Client: The target is the CRISPR-associated endonuclease Cas2 from Candidatus Nomurabacteria.

Target sequence: MKQPYWERATFTELIISHLLSCKSKSLQTKILRNLVEGRDKQKKQAFSQSLYRLKKQGFIKLIKDDIVLDHKKYINAKSTSTYFKKEENTDGVMVMFDIPEEKRKIRDWLRKQLKLWGFIMIQQSVWFGKGKLTDNFKNHLELLGIKKNIKIFSAVKIKI

Starting nanobody, numbered sequentially along the chain: QVQLVETGGGLVQAGGSLRLSCAASGNIDRIVKMGWFRQAPGKQRELVAAINSYGSTYYADSVKGRFTISRDNTKGSVYLQMNSLKPEDTAVYYCAAKVLLLGGRVKDYWGRGTQVTVSS

Computed backbone of the complex, before any changes:
Amino acid sequence: MKQPYWERATFTELIISHLLSCKSKSLQTKILRNLVEGRDKQKKQAFSQSLYRLKKQGFIKLIKDDIVLDHKKYINAKSTSTYFKKEENTDGVMVMFDIPEEKRKIRDWLRKQLKLWGFIMIQQSVWFGKGKLTDNFKNHLELLGIKKNIKIFSAVKIKI
Amino acid sequence: QVQLVETGGGLVQAGGSLRLSCAASGNIDRIVKMGWFRQAPGKQRELVAAINSYGSTYYADSVKGRFTISRDNTKGSVYLQMNSLKPEDTAVYYCAAKVLLLGGRVKDYWGRGTQVTVSS
Repeated sequence: MKQPYWERATFTELIISHLLSCKSKSLQTKILRNLVEGRDKQKKQAFSQSLYRLKKQGFIKLIKDDIVLDHKKYINAKSTSTYFKKEENTDGVMVMFDIPEEKRKIRDWLRKQLKLWGFIMIQQSVWFGKGKLTDNFKNHLELLGIKKNIKIFSAVKIKI
Repeated sequence: QVQLVETGGGLVQAGGSLRLSCAASGNIDRIVKMGWFRQAPGKQRELVAAINSYGSTYYADSVKGRFTISRDNTKGSVYLQMNSLKPEDTAVYYCAAKVLLLGGRVKDYWGRGTQVTVSS
């Protein structure tokens, strides 16, 4: 296949997409298996392995015979894999911004993202979090026209 | 059913930047992943960048470090920031969505495309 990333939907992608398409964000395991595997019995192992990985990572829960999407973890992982990678045992990142009032909606979006990533507010418009901001995030700031309004520093917590 | 509308194409000098946007409507909760393809005259359509519903990304080698795909979780919109543009990037750019159908099959939906022209 010339474009394998595009041509295939992975079992992980299908599991998540089926759960997202439901109002309850849940499906019976038997129903979800049939939807993802179809009739191919050799795919049985791949579905179970994908389900196990999603459960271990916290994206889903098994409650009785149902598979339930953890929507909050799904949203947080999406942000982390695109813009921020959380790293517990590393130097921190400090984000400082001075976004003008006419771009209030962008400023509010940024605050919501920092909060979702687990940053703590040191003081107004100064946030600290453990991990790495990706190039995708930095390029997105340019897309929003606020790259020059933001200063990003590596920070080391100093014990008193 | 999903409809895709691209905006942001145009003419730009080499070294310049453009931002493409794609707005999805319809059954957007069933979108498995979205991407940008491009087709230059006399060439096959190629995948440029893609992003799935939980933020995993793909980039063609020819655009890594220059192009950035992003997605608005609440709107089903996808964006392509194109920096350091080269004449070789000249093409029609198509937004695509892979959509989960009832019964578990997937189907691709395509936008009409937007022209990007990079002059030397």

Consultant: All structures and outcomes here come from prediction, not from measurements of binding.

Client: What does D29T+S53T do? The binder's D29, in CDR1, grazes target S17, L20 and S21, while its S53, in CDR2, makes backbone hydrogen bonds to target Y74 and K78.

Consultant: The pair is predicted to be tolerated, with no gain, so the starting design remains the incumbent. T29 stays peripheral. T53 loses the bond to K78 but adds packing and a hydrogen bond with Y74, perhaps an even trade.

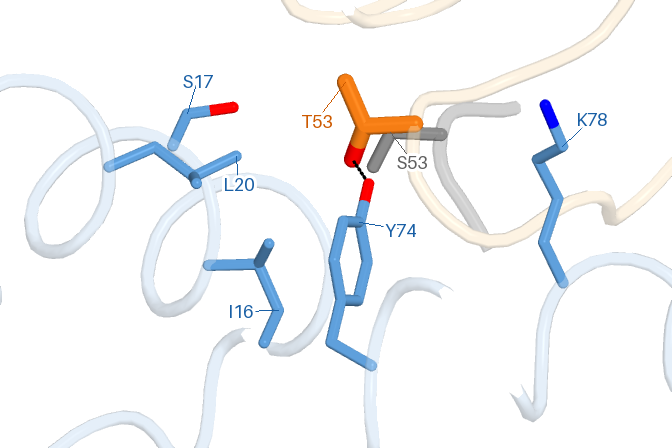
S53T beside target I16, Y74 and K78, with the old side chain gray, the new one orange and target residues blue. In every panel, a dashed line is a polar contact in that particular model; the text follows the consensus of the predictions, so the two can differ.

Client: And S53R+K98R? Besides S53, this changes the CDR3 lysine that packs against target W6 and hydrogen-bonds to its backbone.

Consultant: The modelled interface deteriorates sharply, leaving no reliable pose. Arginine may be too bulky at either site, but the two effects cannot be separated.

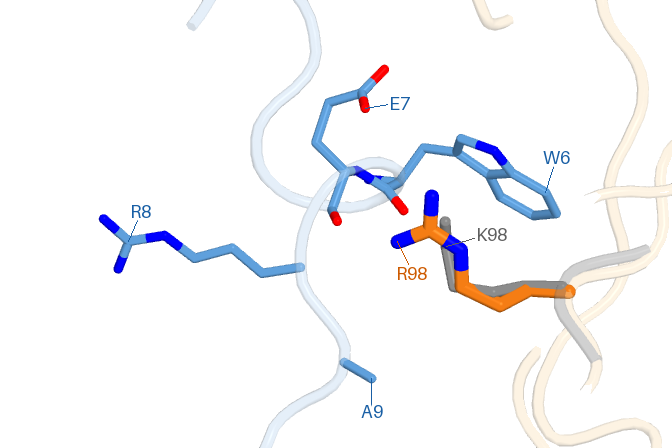
K98R laid onto the earlier pose, near target W6, E7 and R8.

Client: G104 in CDR3 only brushes target H18 and L35. How does G104R fare?

Consultant: It is predicted to be advantageous and becomes the incumbent. The pose shifts, and R104 lies against target L14, V36 and E37. Its long chain probably covers surface that glycine cannot reach, with a positive tip suited to the acidic residues nearby.

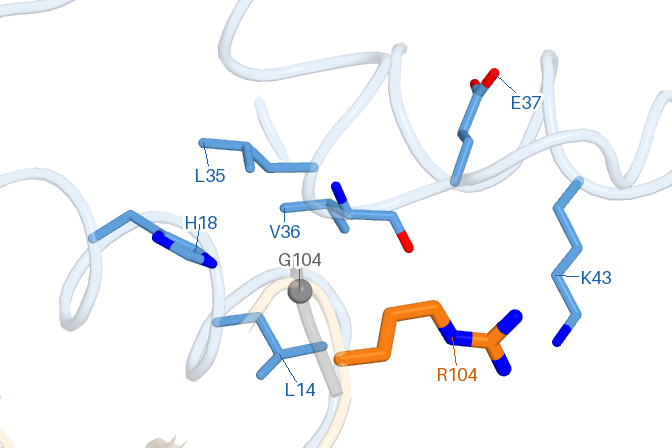
G104R near target L14, L35, V36 and E37.

Client: What about D29N, at the binder position skimming target S17, L20 and S21?

Consultant: The modelled interface is essentially unchanged, and the incumbent stays. N29 also brushes target K25, but every contact is faint, suggesting that the negative charge matters little here.

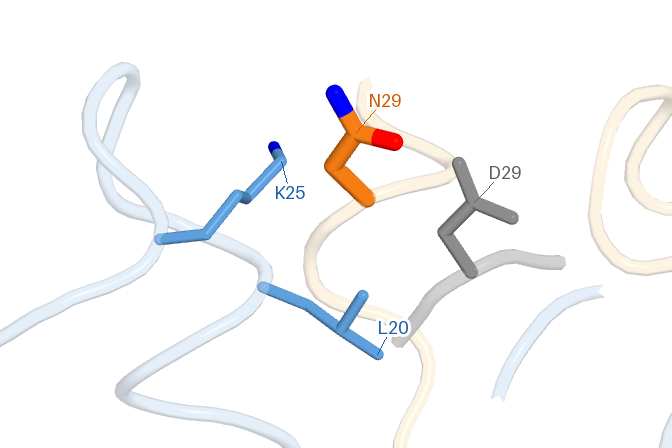
D29N beside target L20 and K25.

Client: V32D+R104H changes a CDR1 valine resting on target E13 and the arginine against target L14, V36 and E37. What happens?

Consultant: This variant is a far poorer predicted binder, with no dependable pose. Aspartate would put a negative charge beside E13, and histidine lacks arginine's reach and permanent charge. Either could be responsible.

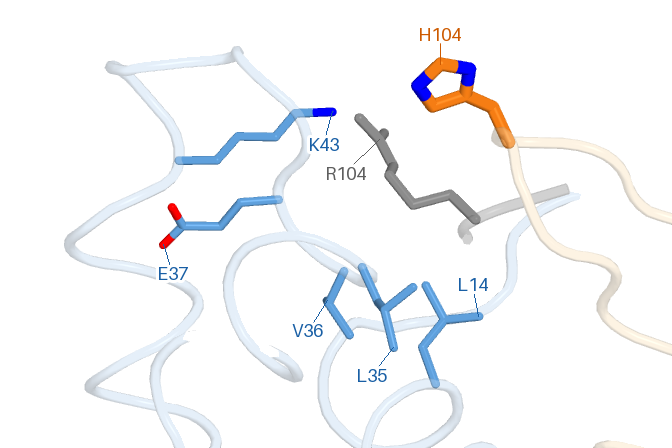
R104H laid onto the earlier pose, near target L14, V36 and E37.

Client: How about Y58G+A96F? The binder's Y58, in CDR2, packs against target Y5, and its A96, at the base of CDR3, against target W6.

Consultant: The pair is predicted to be severely damaging. In a shifted pose, G58 hardly reaches W6, F96 finds no lasting contact, and the binder's framework F37 loses W6. Removing one ring and crowding in another probably upsets the fit around the two target aromatics.

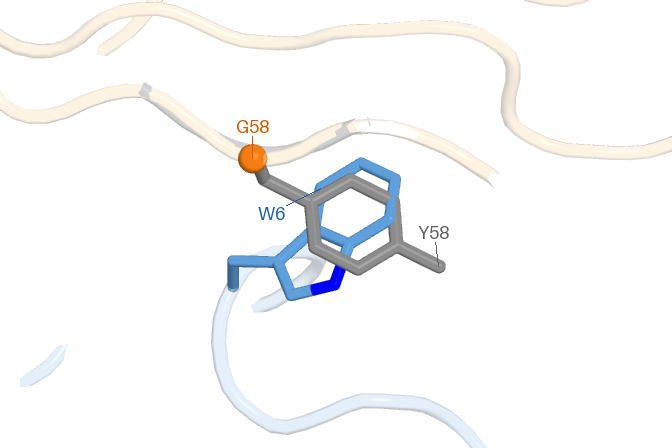
Y58G near target W6, with the old binder laid onto the new pose.

Client: Y54T+S56I lies wholly in CDR2. Y54 covers target T12, E13, I16 and F59, whereas S56 just grazes target Y5. What is the result?

Consultant: The modelled interface improves, and both mutations join the incumbent. T54 keeps only F59, but the backbones of binder I56 and N52 now hydrogen-bond to Y5, and binder K33 packs against it. The loop may seat better around Y5, though neither mutation can take sole credit.

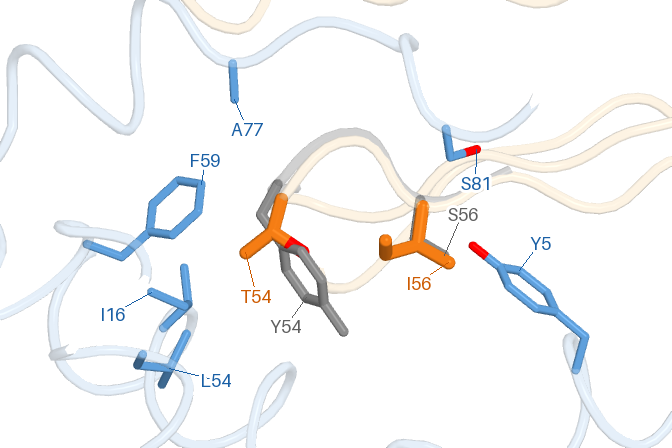
Y54T+S56I near target Y5, I16 and F59, with the old binder laid onto the new pose.

Client: What does R104G do? The binder's arginine now has a salt bridge to target D40, alongside its packing against L14, V36 and E37.

Consultant: The reversion is a poorer predicted binder, so R104 stays. Glycine makes no lasting contact, the pose moves, and neighbouring G103 loses its backbone hydrogen bond to target H18. The arginine appears to anchor this part of CDR3.

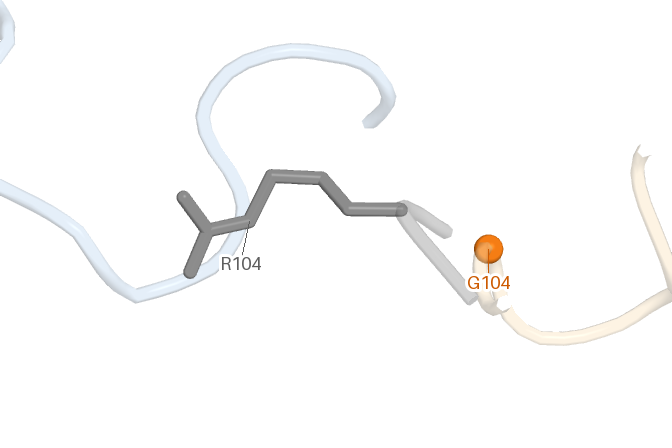
R104G, with the old binder laid onto the new pose and no target residue close enough to draw.

Client: Consider K33M+L100P. In CDR1, K33 forms a salt bridge with target E13, hydrogen-bonds to the backbone of Y5 and R8, and packs against Y5 and W6. In CDR3, L100 rests on target S17 and H18.

Consultant: These mutations are predicted to be highly damaging, and no convincing pose emerges. Methionine offers similar length without lysine's charge or hydrogen-bond donors, while proline could distort CDR3. Both are plausible causes.

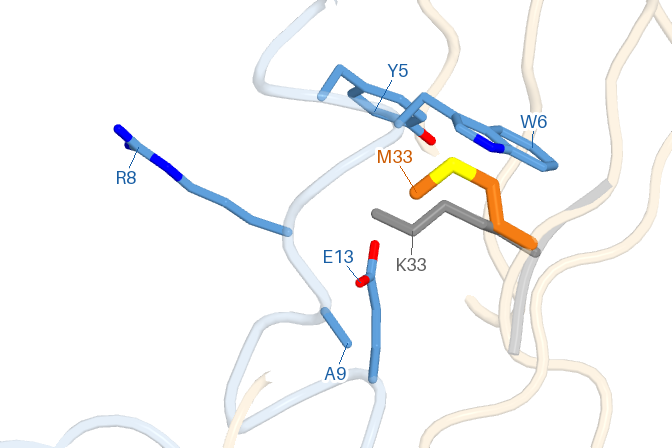
K33M laid onto the earlier pose, near target Y5, W6, R8 and E13.

Client: And T54F+G103L? Binder T54 touches target F59, and the backbone of binder G103 hydrogen-bonds to target H18.

Consultant: The modelled interface deteriorates greatly. F54 adds target T12, E13 and I16, while L103 keeps the H18 bond and gains target L35, but the pose shifts. The contacts do not explain the loss; added bulk at either site may displace the loops.

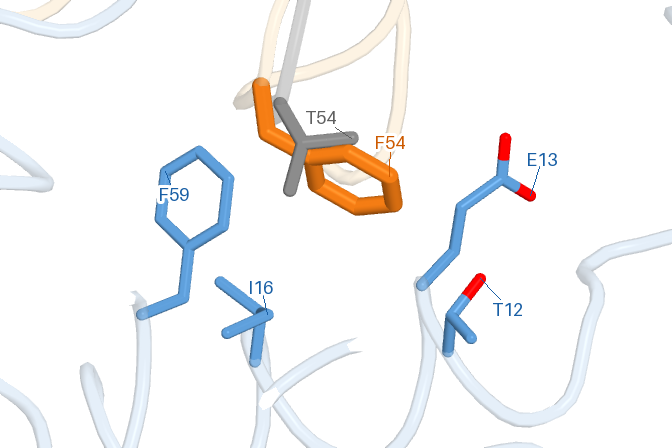
T54F near target T12, E13, I16 and F59, with the old binder laid onto the new pose.

Client: What of N52R+Y59Q in CDR2? N52 hydrogen-bonds to target E13 and, through its backbone, to Y5. Binder Y59 has no consistent target contact.

Consultant: It is a much poorer predicted binder, lacking a trustworthy pose. Although arginine complements E13 in charge, it may not fit where the compact asparagine sits. An indirect effect of Y59Q is also possible.

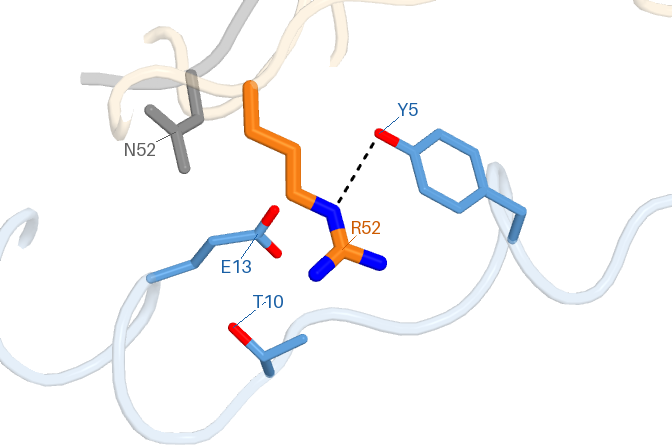
N52R near target Y5, T10 and E13.

Client: K33G+Y59N changes that same noncontacting tyrosine and the binder lysine linking target Y5, W6, R8 and E13. How does it do?

Consultant: The modelled interface deteriorates drastically, with no settled pose. Glycine can supply none of the lysine's side-chain interactions. Both K33 replacements fare badly, which suggests it is central, although each comes with another mutation.

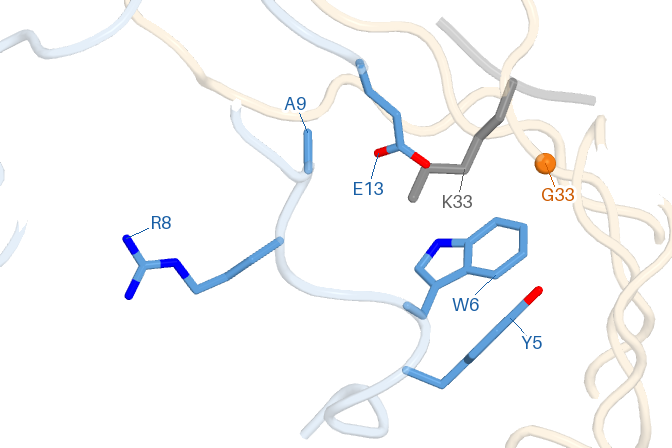
K33G near target Y5, W6, R8 and E13.

Client: What about V32Q+S53W? Binder V32 packs against target E13, and binder S53 against target Y74.

Consultant: This is predicted to be very damaging, and no pose can be assigned with confidence. Both side chains grow, so crowding is plausible, as is the loss of a valine that may help shape CDR1.

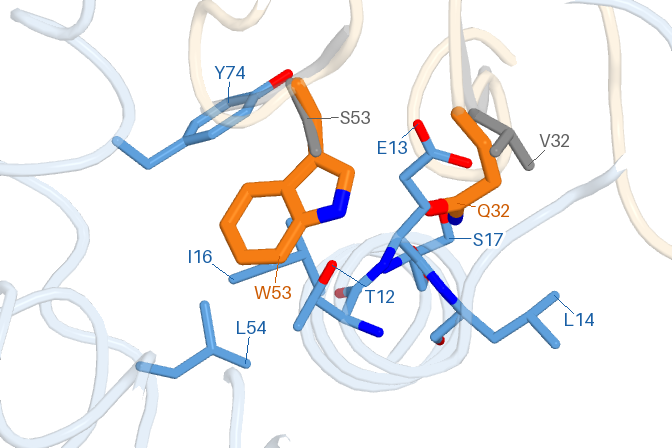
V32Q+S53W laid onto the earlier pose, near target E13, I16 and Y74.

Client: S53N+G55Q alters the same serine by target Y74, plus a CDR2 glycine that only skims target K78 and S81. What comes of it?

Consultant: The variant is a better predicted binder and takes over as incumbent. N53 hydrogen-bonds to the backbone of target E13 and packs against E13 and I16. Q55 lies along target A77, K78 and S79, hydrogen-bonding to the S79 backbone while its own backbone bonds to T80. Binder D29 and R30 gain backbone bonds to target S17, although R104 loses its packing against V36 and E37. The amides seem well suited to exposed backbone, but their contributions are not isolated.

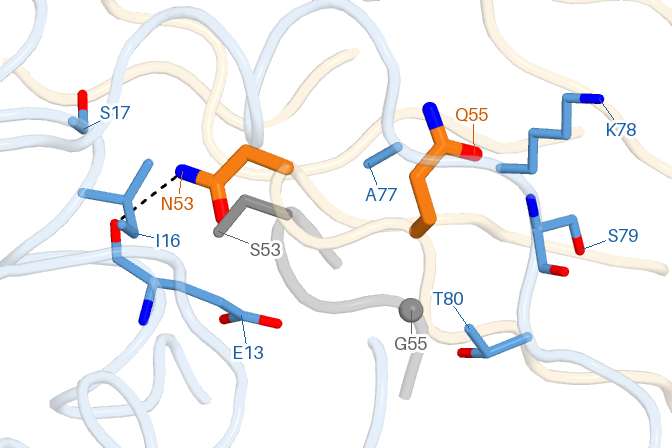
S53N+G55Q near target E13, I16 and A77 through T80.

Client: L102 in CDR3 makes no sustained contact with the target. What does L102S do?

Consultant: It is predicted to be tolerated without benefit, so the incumbent stands. S102 also stays clear of the target, which probably explains the indifference, even though binder R104 regains its packing against V36 and E37.

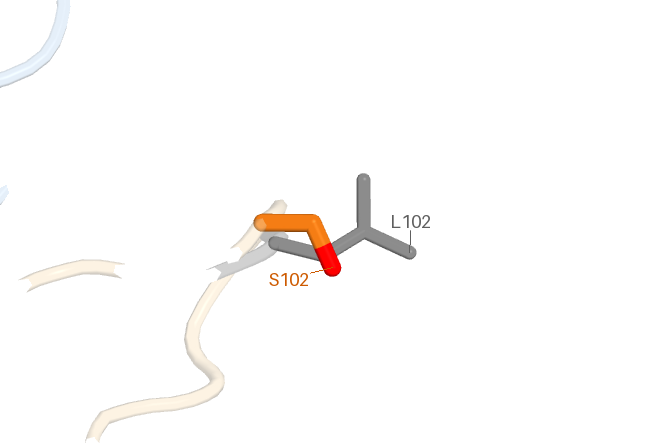
L102S, with no target residue close enough to draw.

Client: And T54Y+R104G? Binder T54 now packs against target I16 and F59, and R104 hydrogen-bonds to the backbone of target E37.

Consultant: The pair is predicted to be damaging. Y54 adds target T12, E13 and L54, but G104 makes no lasting contact and the CDR1 backbone bonds to S17 disappear. R104G is unfavorable alone, so the tyrosine need not be at fault, but it does not make up the loss.

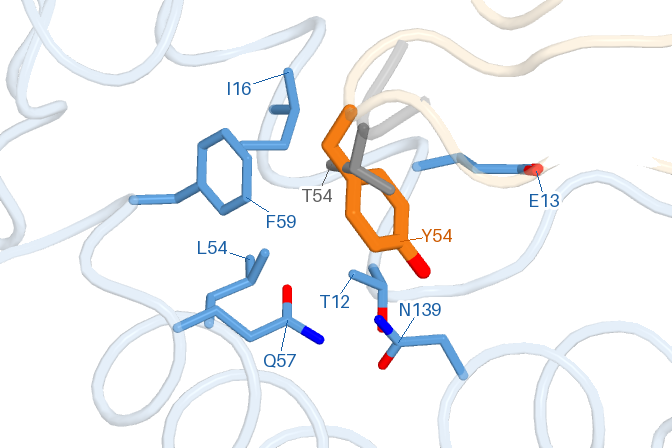
T54Y near target T12, E13, I16, L54 and F59.

Client: Which design is best overall?

Consultant: The incumbent carrying S53N+Y54T+G55Q+S56I+G104R. It is a far better predicted binder than the start, with a confidently modelled interface.

Its sequence: QVQLVETGGGLVQAGGSLRLSCAASGNIDRIVKMGWFRQAPGKQRELVAAINNTQITYYADSVKGRFTISRDNTKGSVYLQMNSLKPEDTAVYYCAAKVLLLGRRVKDYWGRGTQVTVSS

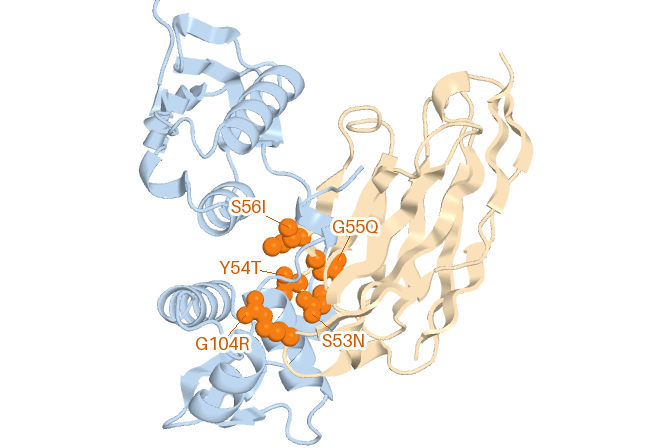
The whole final complex, with the target pale blue, the binder pale orange and side chains differing from the start as orange spheres.

Client: What does this target want from a binder?

Consultant: The predictions favor a close fit around target Y5 and W6, supplied by binder F37, L47, A50, Y58, A96, K98 and D108. At target E13, they favor a positive lysine at binder position 33, a compact hydrophobe at 32 and a small hydrogen-bonding amide at 52.

In CDR2, the preferred pattern is amides at 53 and 55 to meet target backbone, with threonine at 54 and isoleucine at 56. In CDR3, L100 and G103 meet target H18, and a long, positive side chain at 104 reaches E37. That arginine is the only gain shown by a single mutation. Positions 29 and 102 accept the small polar replacements tried.

The predictions argue against glycine at 104. Less certainly, because the evidence comes from paired mutations, they discourage removing K33 or Y58, putting an acid at 32 or proline at 100, and adding large side chains at 52, 53, 54, 96 or 103.